# Minibinder variants against a Bacteroidota pyrophosphokinase

The starting design was a 74-residue minibinder that laid two strands, a helix and nearby loops against a patch made mostly of helices and loops on its target, 2-amino-4-hydroxy-6-hydroxymethyldihydropteridine pyrophosphokinase from Bacteroidota.

Target sequence: MNKIFILLGTNLGERLQQLAKARKKLEQQVGIILQESSIYETAAWGVEDQPAFLNQVILISSPLSAFECLNLTQQIELDLGRIRLKKWGERAIDIDLLYFNDEIINDPNLTIPHPFISERRFTLEPLAEIAPTYIHPVYKKNNVSLLYNCKDELPVKKISNDESYRH

Starting binder sequence: NELDRLVDYTVTYRLRSQPGGPTTLENTVRVTLGEALREKIEILRTLEESDIDADVTFRVDGEVVDLEAVRRMQ

The predicted pose of the binder on its target:
């Protein structure tokens, strides 16, 4: 069984519901969710008039290969993004593979560990919450150390666990 | 034996000197007591080696655990 850390993100519509739908699809198609981080809210990227993102990290146990996981996560993004002719301008859910076991994969279509883990506070906070001592196989540093030294100054705010389960 | 007993193991990190103020990370996992104690030792070692300005609290089944042998490796 492979251990896979996955980042979920959305800034559109019923954001908590979108995260929940993604988790359900991932459990149905990819594997068993072993842990879920709290859900974190960040300010919108670049400009003040963009909706704020919600991010969550999950740990999945799966018999699938990294490329099989990539194919399925991409299919889930399409299914939940409602990617067809737009009426209102849609936003897709983002599903990113962060770590796959302690493996290093450098493929044109898949880079593991995810190249931006150490640079994004919205990734590191939820990741360090559930896996603080897990070692990044390239940097040889654990996630809590990467978070402590992260140069991204964009703050994130943990949403109450009670609120995250109500939606 | 006692080390094989499943427990709720909670680790709380309070990271200081972070953007937006101190950051609190907390996670609870269900593991054996032996696994929890080994992870406690590794966490304390990691903090000491990484020079991270943080406080860490460990709980087993909701009770604070502070084993002197592993509390400080300074």
């Amino acid at each position: 069984m492979n251990k896979i850390f996955i980042l979920l993100g959305t800034n559109l519509g019923e954001r908590l519901q979108q995260l929940a739908k993604a988790r359900k699809k991932l459990e149905q198609q990819v594997g068993i969710i072993l842990q879920e981080s709290s859900i974190y809210e960040t300010a919108a990227w670049g400009v003040e008039d963009q909706p704020a993102f919600l991010n969550q990290v999950i740990l999945i146990s799966s018999p699938l290969s990294a490329f099989e996981c990539l194919n399925l996560t991409q299919q889930i993004e399409l299914d939940l993004g409602r990617i067809r002719l737009k009426k209102w301008g849609e936003r897709a859910i983002d599903i990113d593979l962060l770590y796959f076991n302690d493996e290093i994969i450098n493929d044109p279509n898949l880079t593991i560990p995810h190249p931006f883990i150490s640079e994004r506070r919205f990734t590191l906070e939820p990741l360090a919450e559930i896996a603080p001592t897990y070692i990044h196989p390239v940097y040889k540093k654990n996630n809590v150390s990467l978070l402590y030294n992260c140069k991204d100054e964009l703050p994130v705010k943990k949403i109450s666990n009670d609120e995250s389960y109500r939606h | 034996n006692e080390l094989d007993r499943l427990v709720d193991y909670t680790v709380t990190y309070r990271l200081r000197s972070q953007p937006g103020g101190p950051t609190t990370l907390e996670n609870t996992v269900r593991v054996t007591l032996g696994e929890a104690l080994r992870e406690k030792i590794e966490i304390l070692r990691t903090l000491e080696e990484s020079d991270i300005d943080a406080d860490v609290t460990f709980r087993v089944d909701g009770e604070v655990v502070d084993l002197e042998a592993v509390r400080r490796m300074q």

On the binder's first strand, Tyr13 rested on target Pro132 and Val144, and Leu15 on target Val144 and Leu147. In the following loop, Gln18 hydrogen-bonded to target Arg121 and the Tyr148 backbone, while Pro19 lay against target Arg121 and Glu153. The second strand set Leu25 against target Ala128, Glu129 and Leu147, and its Asn27 hydrogen-bonded to target Gln35 and the Ile130 backbone. Ile43 in the binder's helix met target Thr133, and binder loop residues Ile52 and Asp53 gathered around target Tyr148.

All structures and binding effects described here were inferred by computation, not observed in experiments.

## 1. Threonine 24 to valine and serine 50 to lysine

In the mutant combining threonine 24 to valine with serine 50 to lysine, predicted binding was weaker than in the running best, here the starting design. Thr24 on the second strand had only grazed target Lys158, and Ser50 on the helix had grazed target Ser145. The binder now sat differently, with Val24 on target Val144, Leu147 and Tyr148 and Lys50 lacking a steady partner. Neither edit could be blamed alone, and both were dropped.

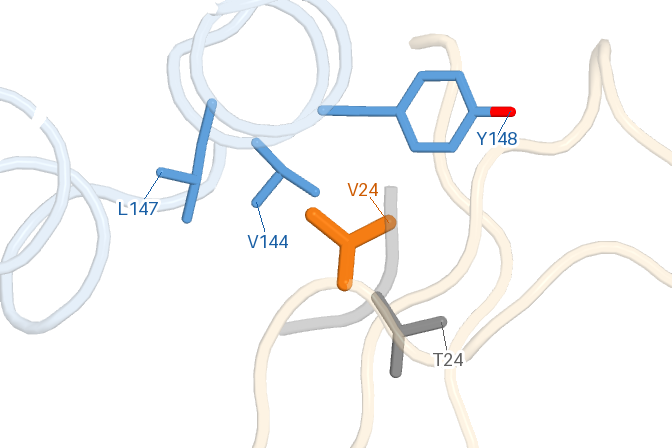
Threonine 24 to valine near target Val144, Leu147 and Tyr148, with the old binder laid onto the new pose, the old side chain gray, the new one orange and target residues blue. In every panel, a dashed line is a polar contact in that particular model; some don't hold up in repeat predictions, and the text doesn't count them.

## 2. Threonine 23 to tryptophan

When threonine 23 to tryptophan was introduced into the running best, predicted binding declined sharply. Thr23, on the second strand, had lightly brushed target Glu125. The mutant could not be placed reliably on the target, perhaps because the bulky indole lacked room, and threonine stayed.

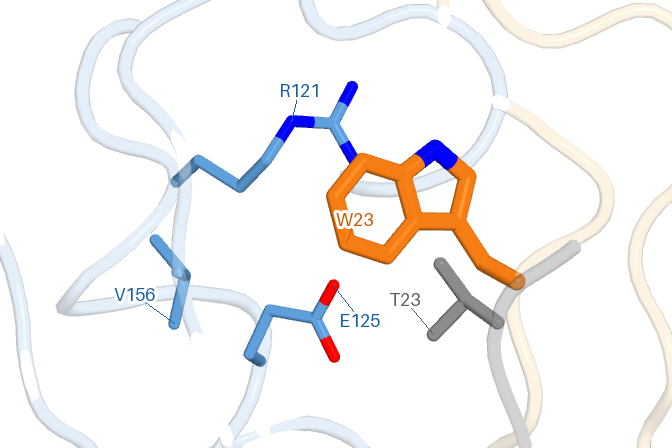
Threonine 23 to tryptophan, with target Arg121, Glu125 and Val156.

## 3. Threonine 46 to asparagine

As for threonine 46 to asparagine, modelled binding got much worse. Thr46, in the helix, had made only glancing contact with target Asn142, yet the mutant had no dependable binding position. That slight contact did not explain so large a loss. The edit was discarded.

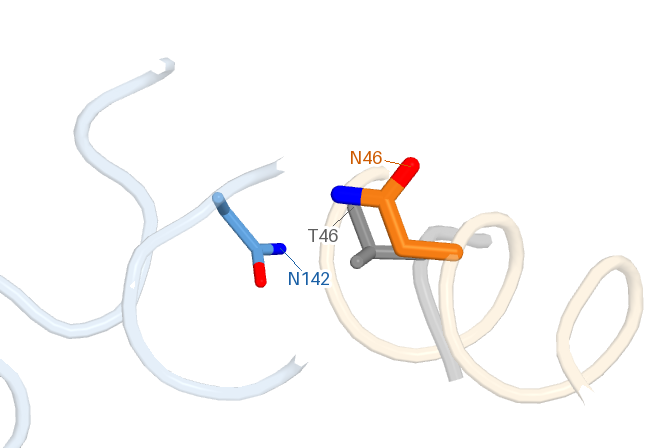
Threonine 46 to asparagine, beside target Asn142.

## 4. Leucine 15 to glutamine

With leucine 15 to glutamine introduced, the binder's predicted affinity fell steeply. Leu15 had covered target Val144 and Leu147 from the first strand, and no convincing complex emerged with glutamine. A polar amide probably made a poor partner for these hydrocarbon side chains. Leucine was kept.

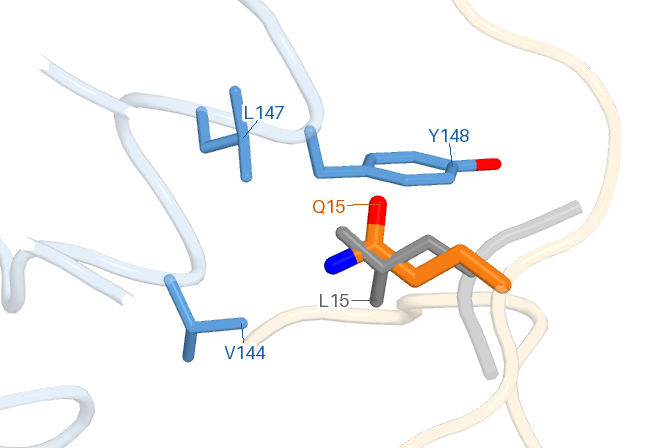
Leucine 15 to glutamine, laid onto the earlier design's pose, with target Val144, Leu147 and Tyr148.

## 5. Leucine 25 to lysine

In the leucine 25 to lysine mutant, computed binding was far weaker than in the running best. Leu25 had reached from the second strand to target Ala128, Glu129 and Leu147, whereas the mutant's placement was uncertain. Despite the nearby glutamate, this site seemed to need nonpolar packing more than a positive charge. The edit was dropped.

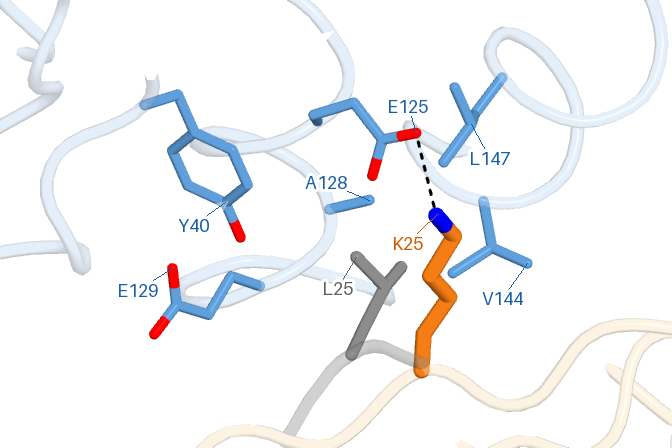
Leucine 25 to lysine, among target Tyr40, Glu125, Ala128, Glu129, Val144 and Leu147.

## 6. Isoleucine 52 to leucine

When isoleucine 52 to leucine was introduced, predicted binding held roughly steady. The loop isoleucine had touched target Val144, Ser145 and Tyr148. Leucine kept the Val144 and Tyr148 contacts, though binder Gln18 lost its hydrogen bond to the target backbone. Similar nonpolar bulk apparently served about as well, and Ile52 remained.

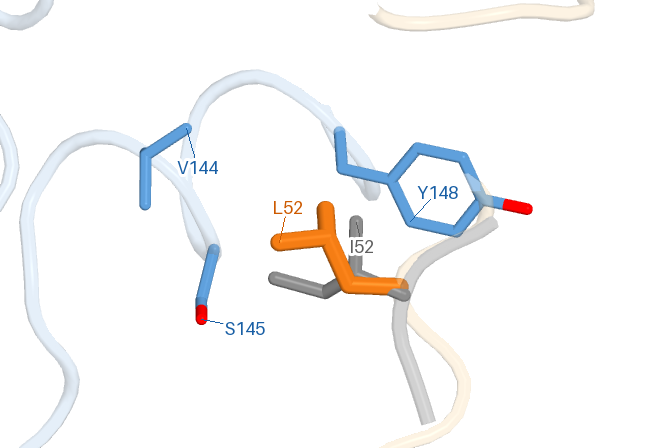
Isoleucine 52 to leucine, with target Val144, Ser145 and Tyr148.

## 7. Leucine 15 to tyrosine

When it came to leucine 15 to tyrosine, predicted binding got far worse. Leucine's fit against target Val144 and Leu147 gave way to a complex that could not be modelled with confidence. The large, hydroxyl-tipped ring may have suited neither the shape nor the chemistry of this patch, and it was not retained.

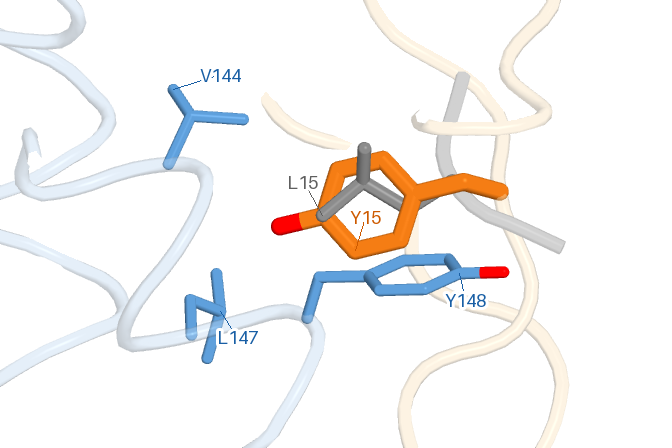
Leucine 15 to tyrosine, with target Val144, Leu147 and Tyr148.

## 8. Serine 50 to aspartate

With serine 50 to aspartate introduced, predicted affinity rose. Where serine had only skimmed target Ser145, aspartate hydrogen-bonded to it and also lay against target Lys141, forming a salt bridge. Pairing a carboxylate with that positive charge was the likely source of the gain. Elsewhere, binder Glu39 picked up target Thr133, while binder Leu25 and Ile52 lost touch with target Leu147 and Val144, respectively. This mutant became the running best.

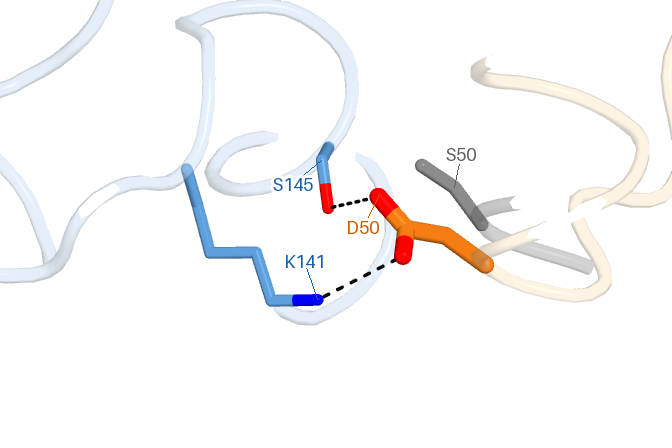
Serine 50 to aspartate, with target Lys141 and Ser145.

## 9. Leucine 15 to phenylalanine

In the leucine 15 to phenylalanine mutant, binding was predicted to be much weaker than in the running best. The ring still met target Val144 and Leu147, and binder Pro19 traded its packing against target Arg121 for a backbone hydrogen bond. These contacts did not account for the drop. Alongside the glutamine and tyrosine results, it suggested that leucine's size and shape mattered as well as its nonpolar character. Leu15 stayed.

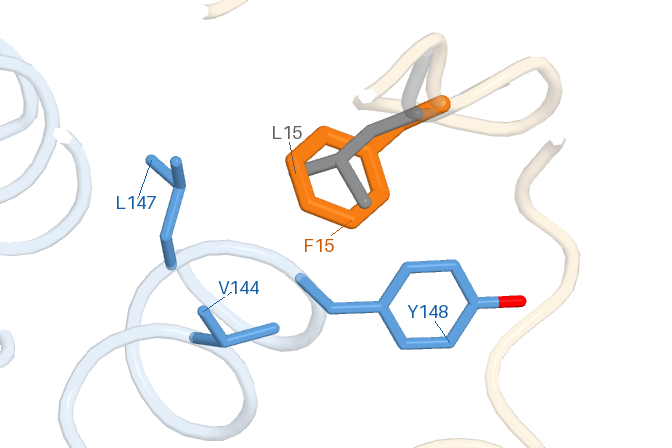
Leucine 15 to phenylalanine, with target Val144, Leu147 and Tyr148.

## 10. Lysine 40 to methionine and glutamate 42 to alanine

When lysine 40 to methionine and glutamate 42 to alanine were introduced together, predicted binding improved. Both lay in the binder's helix. Position 40 had no lasting target contact before or after, and Ala42 leaned on target Thr133 as glutamate had. Binder Tyr13 gained a hydrogen bond to the backbone of target Ala128. Both new residues suit helices, which may have helped, but neither could be credited separately. The pair joined Asp50 in the running best.

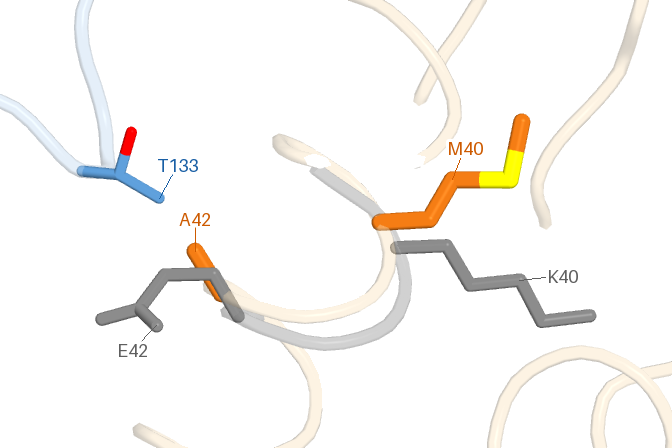
Glutamate 42 to alanine and lysine 40 to methionine, with target Thr133.

## 11. Isoleucine 52 to arginine

For isoleucine 52 to arginine, modelled binding got much worse. In the running best, Ile52 had nestled against target Ser145 and Tyr148, but the mutant found no reliable seat. Since leucine had been tolerated, arginine's charge or length was a plausible cause. Isoleucine was retained.

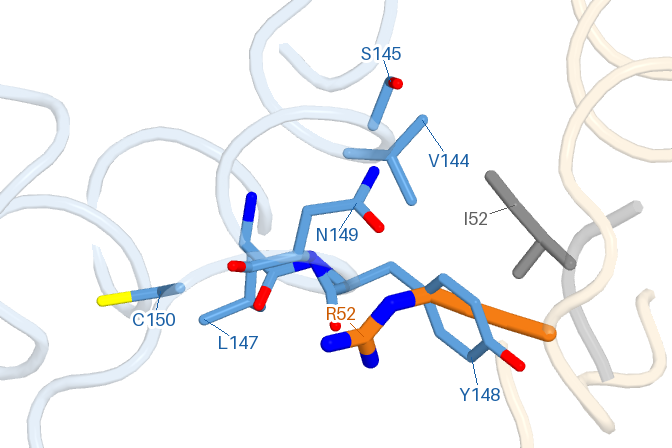
Isoleucine 52 to arginine, laid onto the earlier design's pose, with target Val144, Ser145, Leu147, Tyr148, Asn149 and Cys150.

## 12. Leucine 25 to alanine

With leucine 25 to alanine introduced, expected affinity fell sharply. Leu25 had been pressed against target Ala128 and Glu129, and with alanine the binder's position became uncertain. A methyl group probably could not fill the space. Like lysine before it, the result pointed to a need for nonpolar bulk, and leucine stayed.

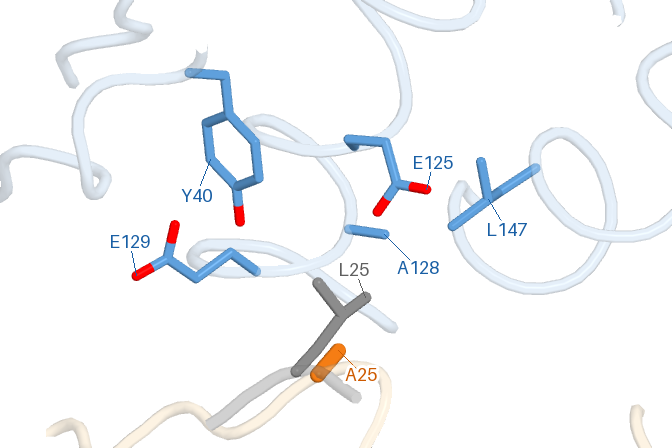
Leucine 25 to alanine, among target Tyr40, Glu125, Ala128, Glu129 and Leu147.

## 13. Glutamine 18 to glutamate and threonine 46 to arginine

In the mutant carrying glutamine 18 to glutamate and threonine 46 to arginine, predicted binding was far weaker than in the running best. Gln18 had hydrogen-bonded to target Arg121 and the Tyr148 backbone, whereas Glu18 merely brushed target Cys150. Thr46 by now had a hydrogen bond to target Asn142, but Arg46 only skirted target Ile135, Lys140 and Asn142. Other contacts shifted too, and binder Tyr13 lost its bond to target Ala128. The missing hydrogen bonds may have contributed, but the two edits' effects could not be separated. Neither was kept.

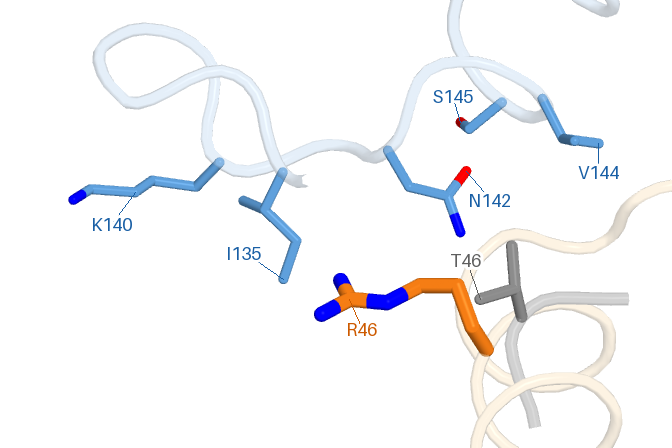
Threonine 46 to arginine, with target Ile135, Lys140, Asn142, Val144 and Ser145.

## 14. Alanine 42 to serine

When alanine 42 to serine was introduced, computed binding was about unchanged. Serine sat against target Thr133 as alanine had. Binder Ile52 regained target Val144, while binder Glu39 slipped off target Thr133. This helix position seemed to accept either small side chain, and Ala42 remained.

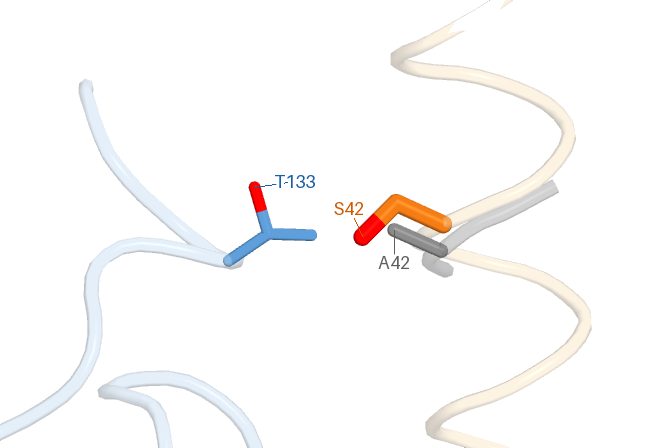
Alanine 42 to serine, beside target Thr133.

## 15. Threonine 46 to glycine

As for threonine 46 to glycine, predicted binding stayed about where it was. The hydrogen bond to target Asn142 gave way to a faint touch, while binder Leu25, Asp50 and Ile52 gained packing against target Glu125, Ser145 and Val144, respectively. Those gains may have compensated, or the position may simply have tolerated small residues better than larger ones. Thr46 was kept.

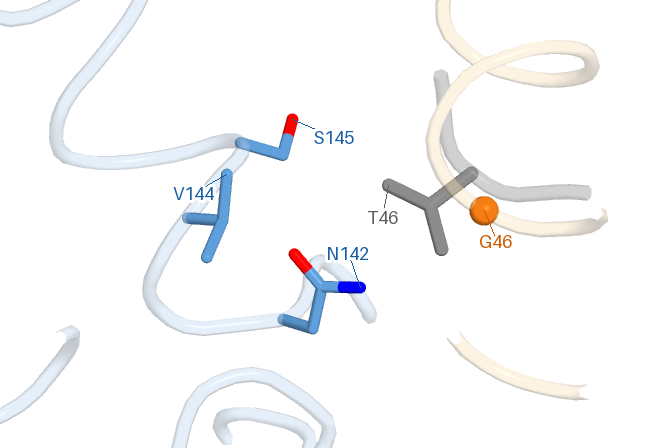
Threonine 46 to glycine, with target Asn142, Val144 and Ser145.

## 16. Tyrosine 13 to isoleucine

With tyrosine 13 to isoleucine introduced, predicted affinity rose. Isoleucine kept the contacts with target Pro132 and Val144 but gave up the hydrogen bond to the Ala128 backbone. Binder Leu25 regained target Leu147, and binder Gln18 lost its bond to the backbone of target Tyr148. A compact, beta-branched side chain suits a strand and may have let the nonpolar surfaces fit together better. The edit was carried forward.

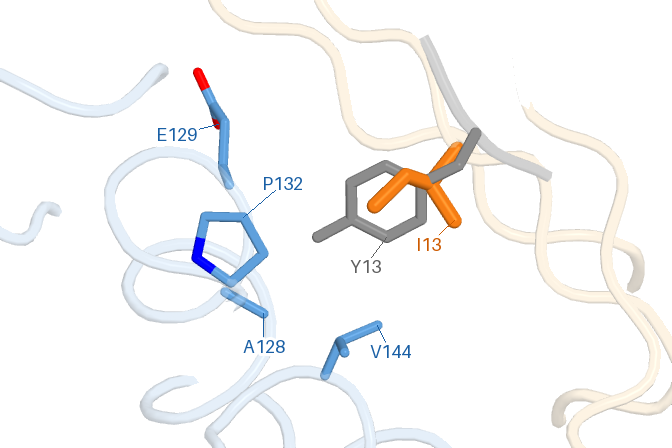
Tyrosine 13 to isoleucine, with target Ala128, Glu129, Pro132 and Val144.

## The final design and what the target favors

The best design overall was mutant 16, combining tyrosine 13 to isoleucine, lysine 40 to methionine, glutamate 42 to alanine and serine 50 to aspartate. It was predicted to bind far better than the start, and its interface was modelled with confidence.

Final binder sequence: NELDRLVDYTVTIRLRSQPGGPTTLENTVRVTLGEALREMIAILRTLEEDDIDADVTFRVDGEVVDLEAVRRMQ

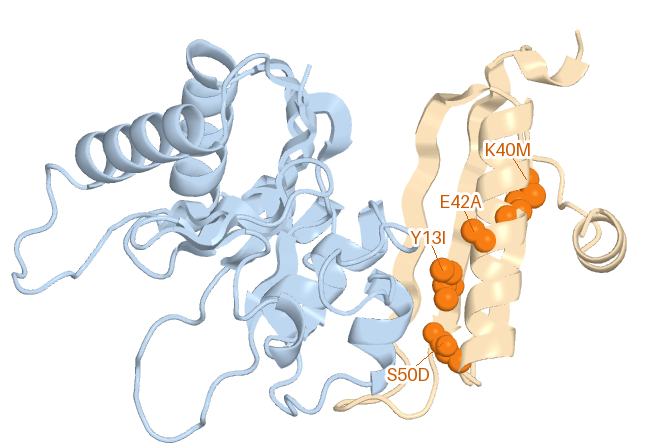
The whole final complex, with the target pale blue, the binder pale orange and side chains that differ from the start as orange spheres.

The predictions favored an aliphatic core on the binder's strands: Ile13 against target Pro132 and Val144, Leu15 against Val144 and Leu147, and Leu25 against Ala128, Glu129 and Leu147. Isoleucine or leucine suited binder position 52, beside target Tyr148.

Around that core, they favored aspartate at binder position 50, facing target Lys141 and Ser145, and accepted small residues at 42 and 46. The final model also held hydrogen bonds from binder Gln18, Asn27 and Glu39 to target Arg121, Gln35 and Thr133, respectively, though none of these positions was tested alone.

The predictions argued against polar or aromatic replacements for binder Leu15, lysine or alanine at 25, arginine at 52, tryptophan at 23 and asparagine at 46. Overall, they favored well-sized nonpolar side chains at the center and matched polar partners at the rim.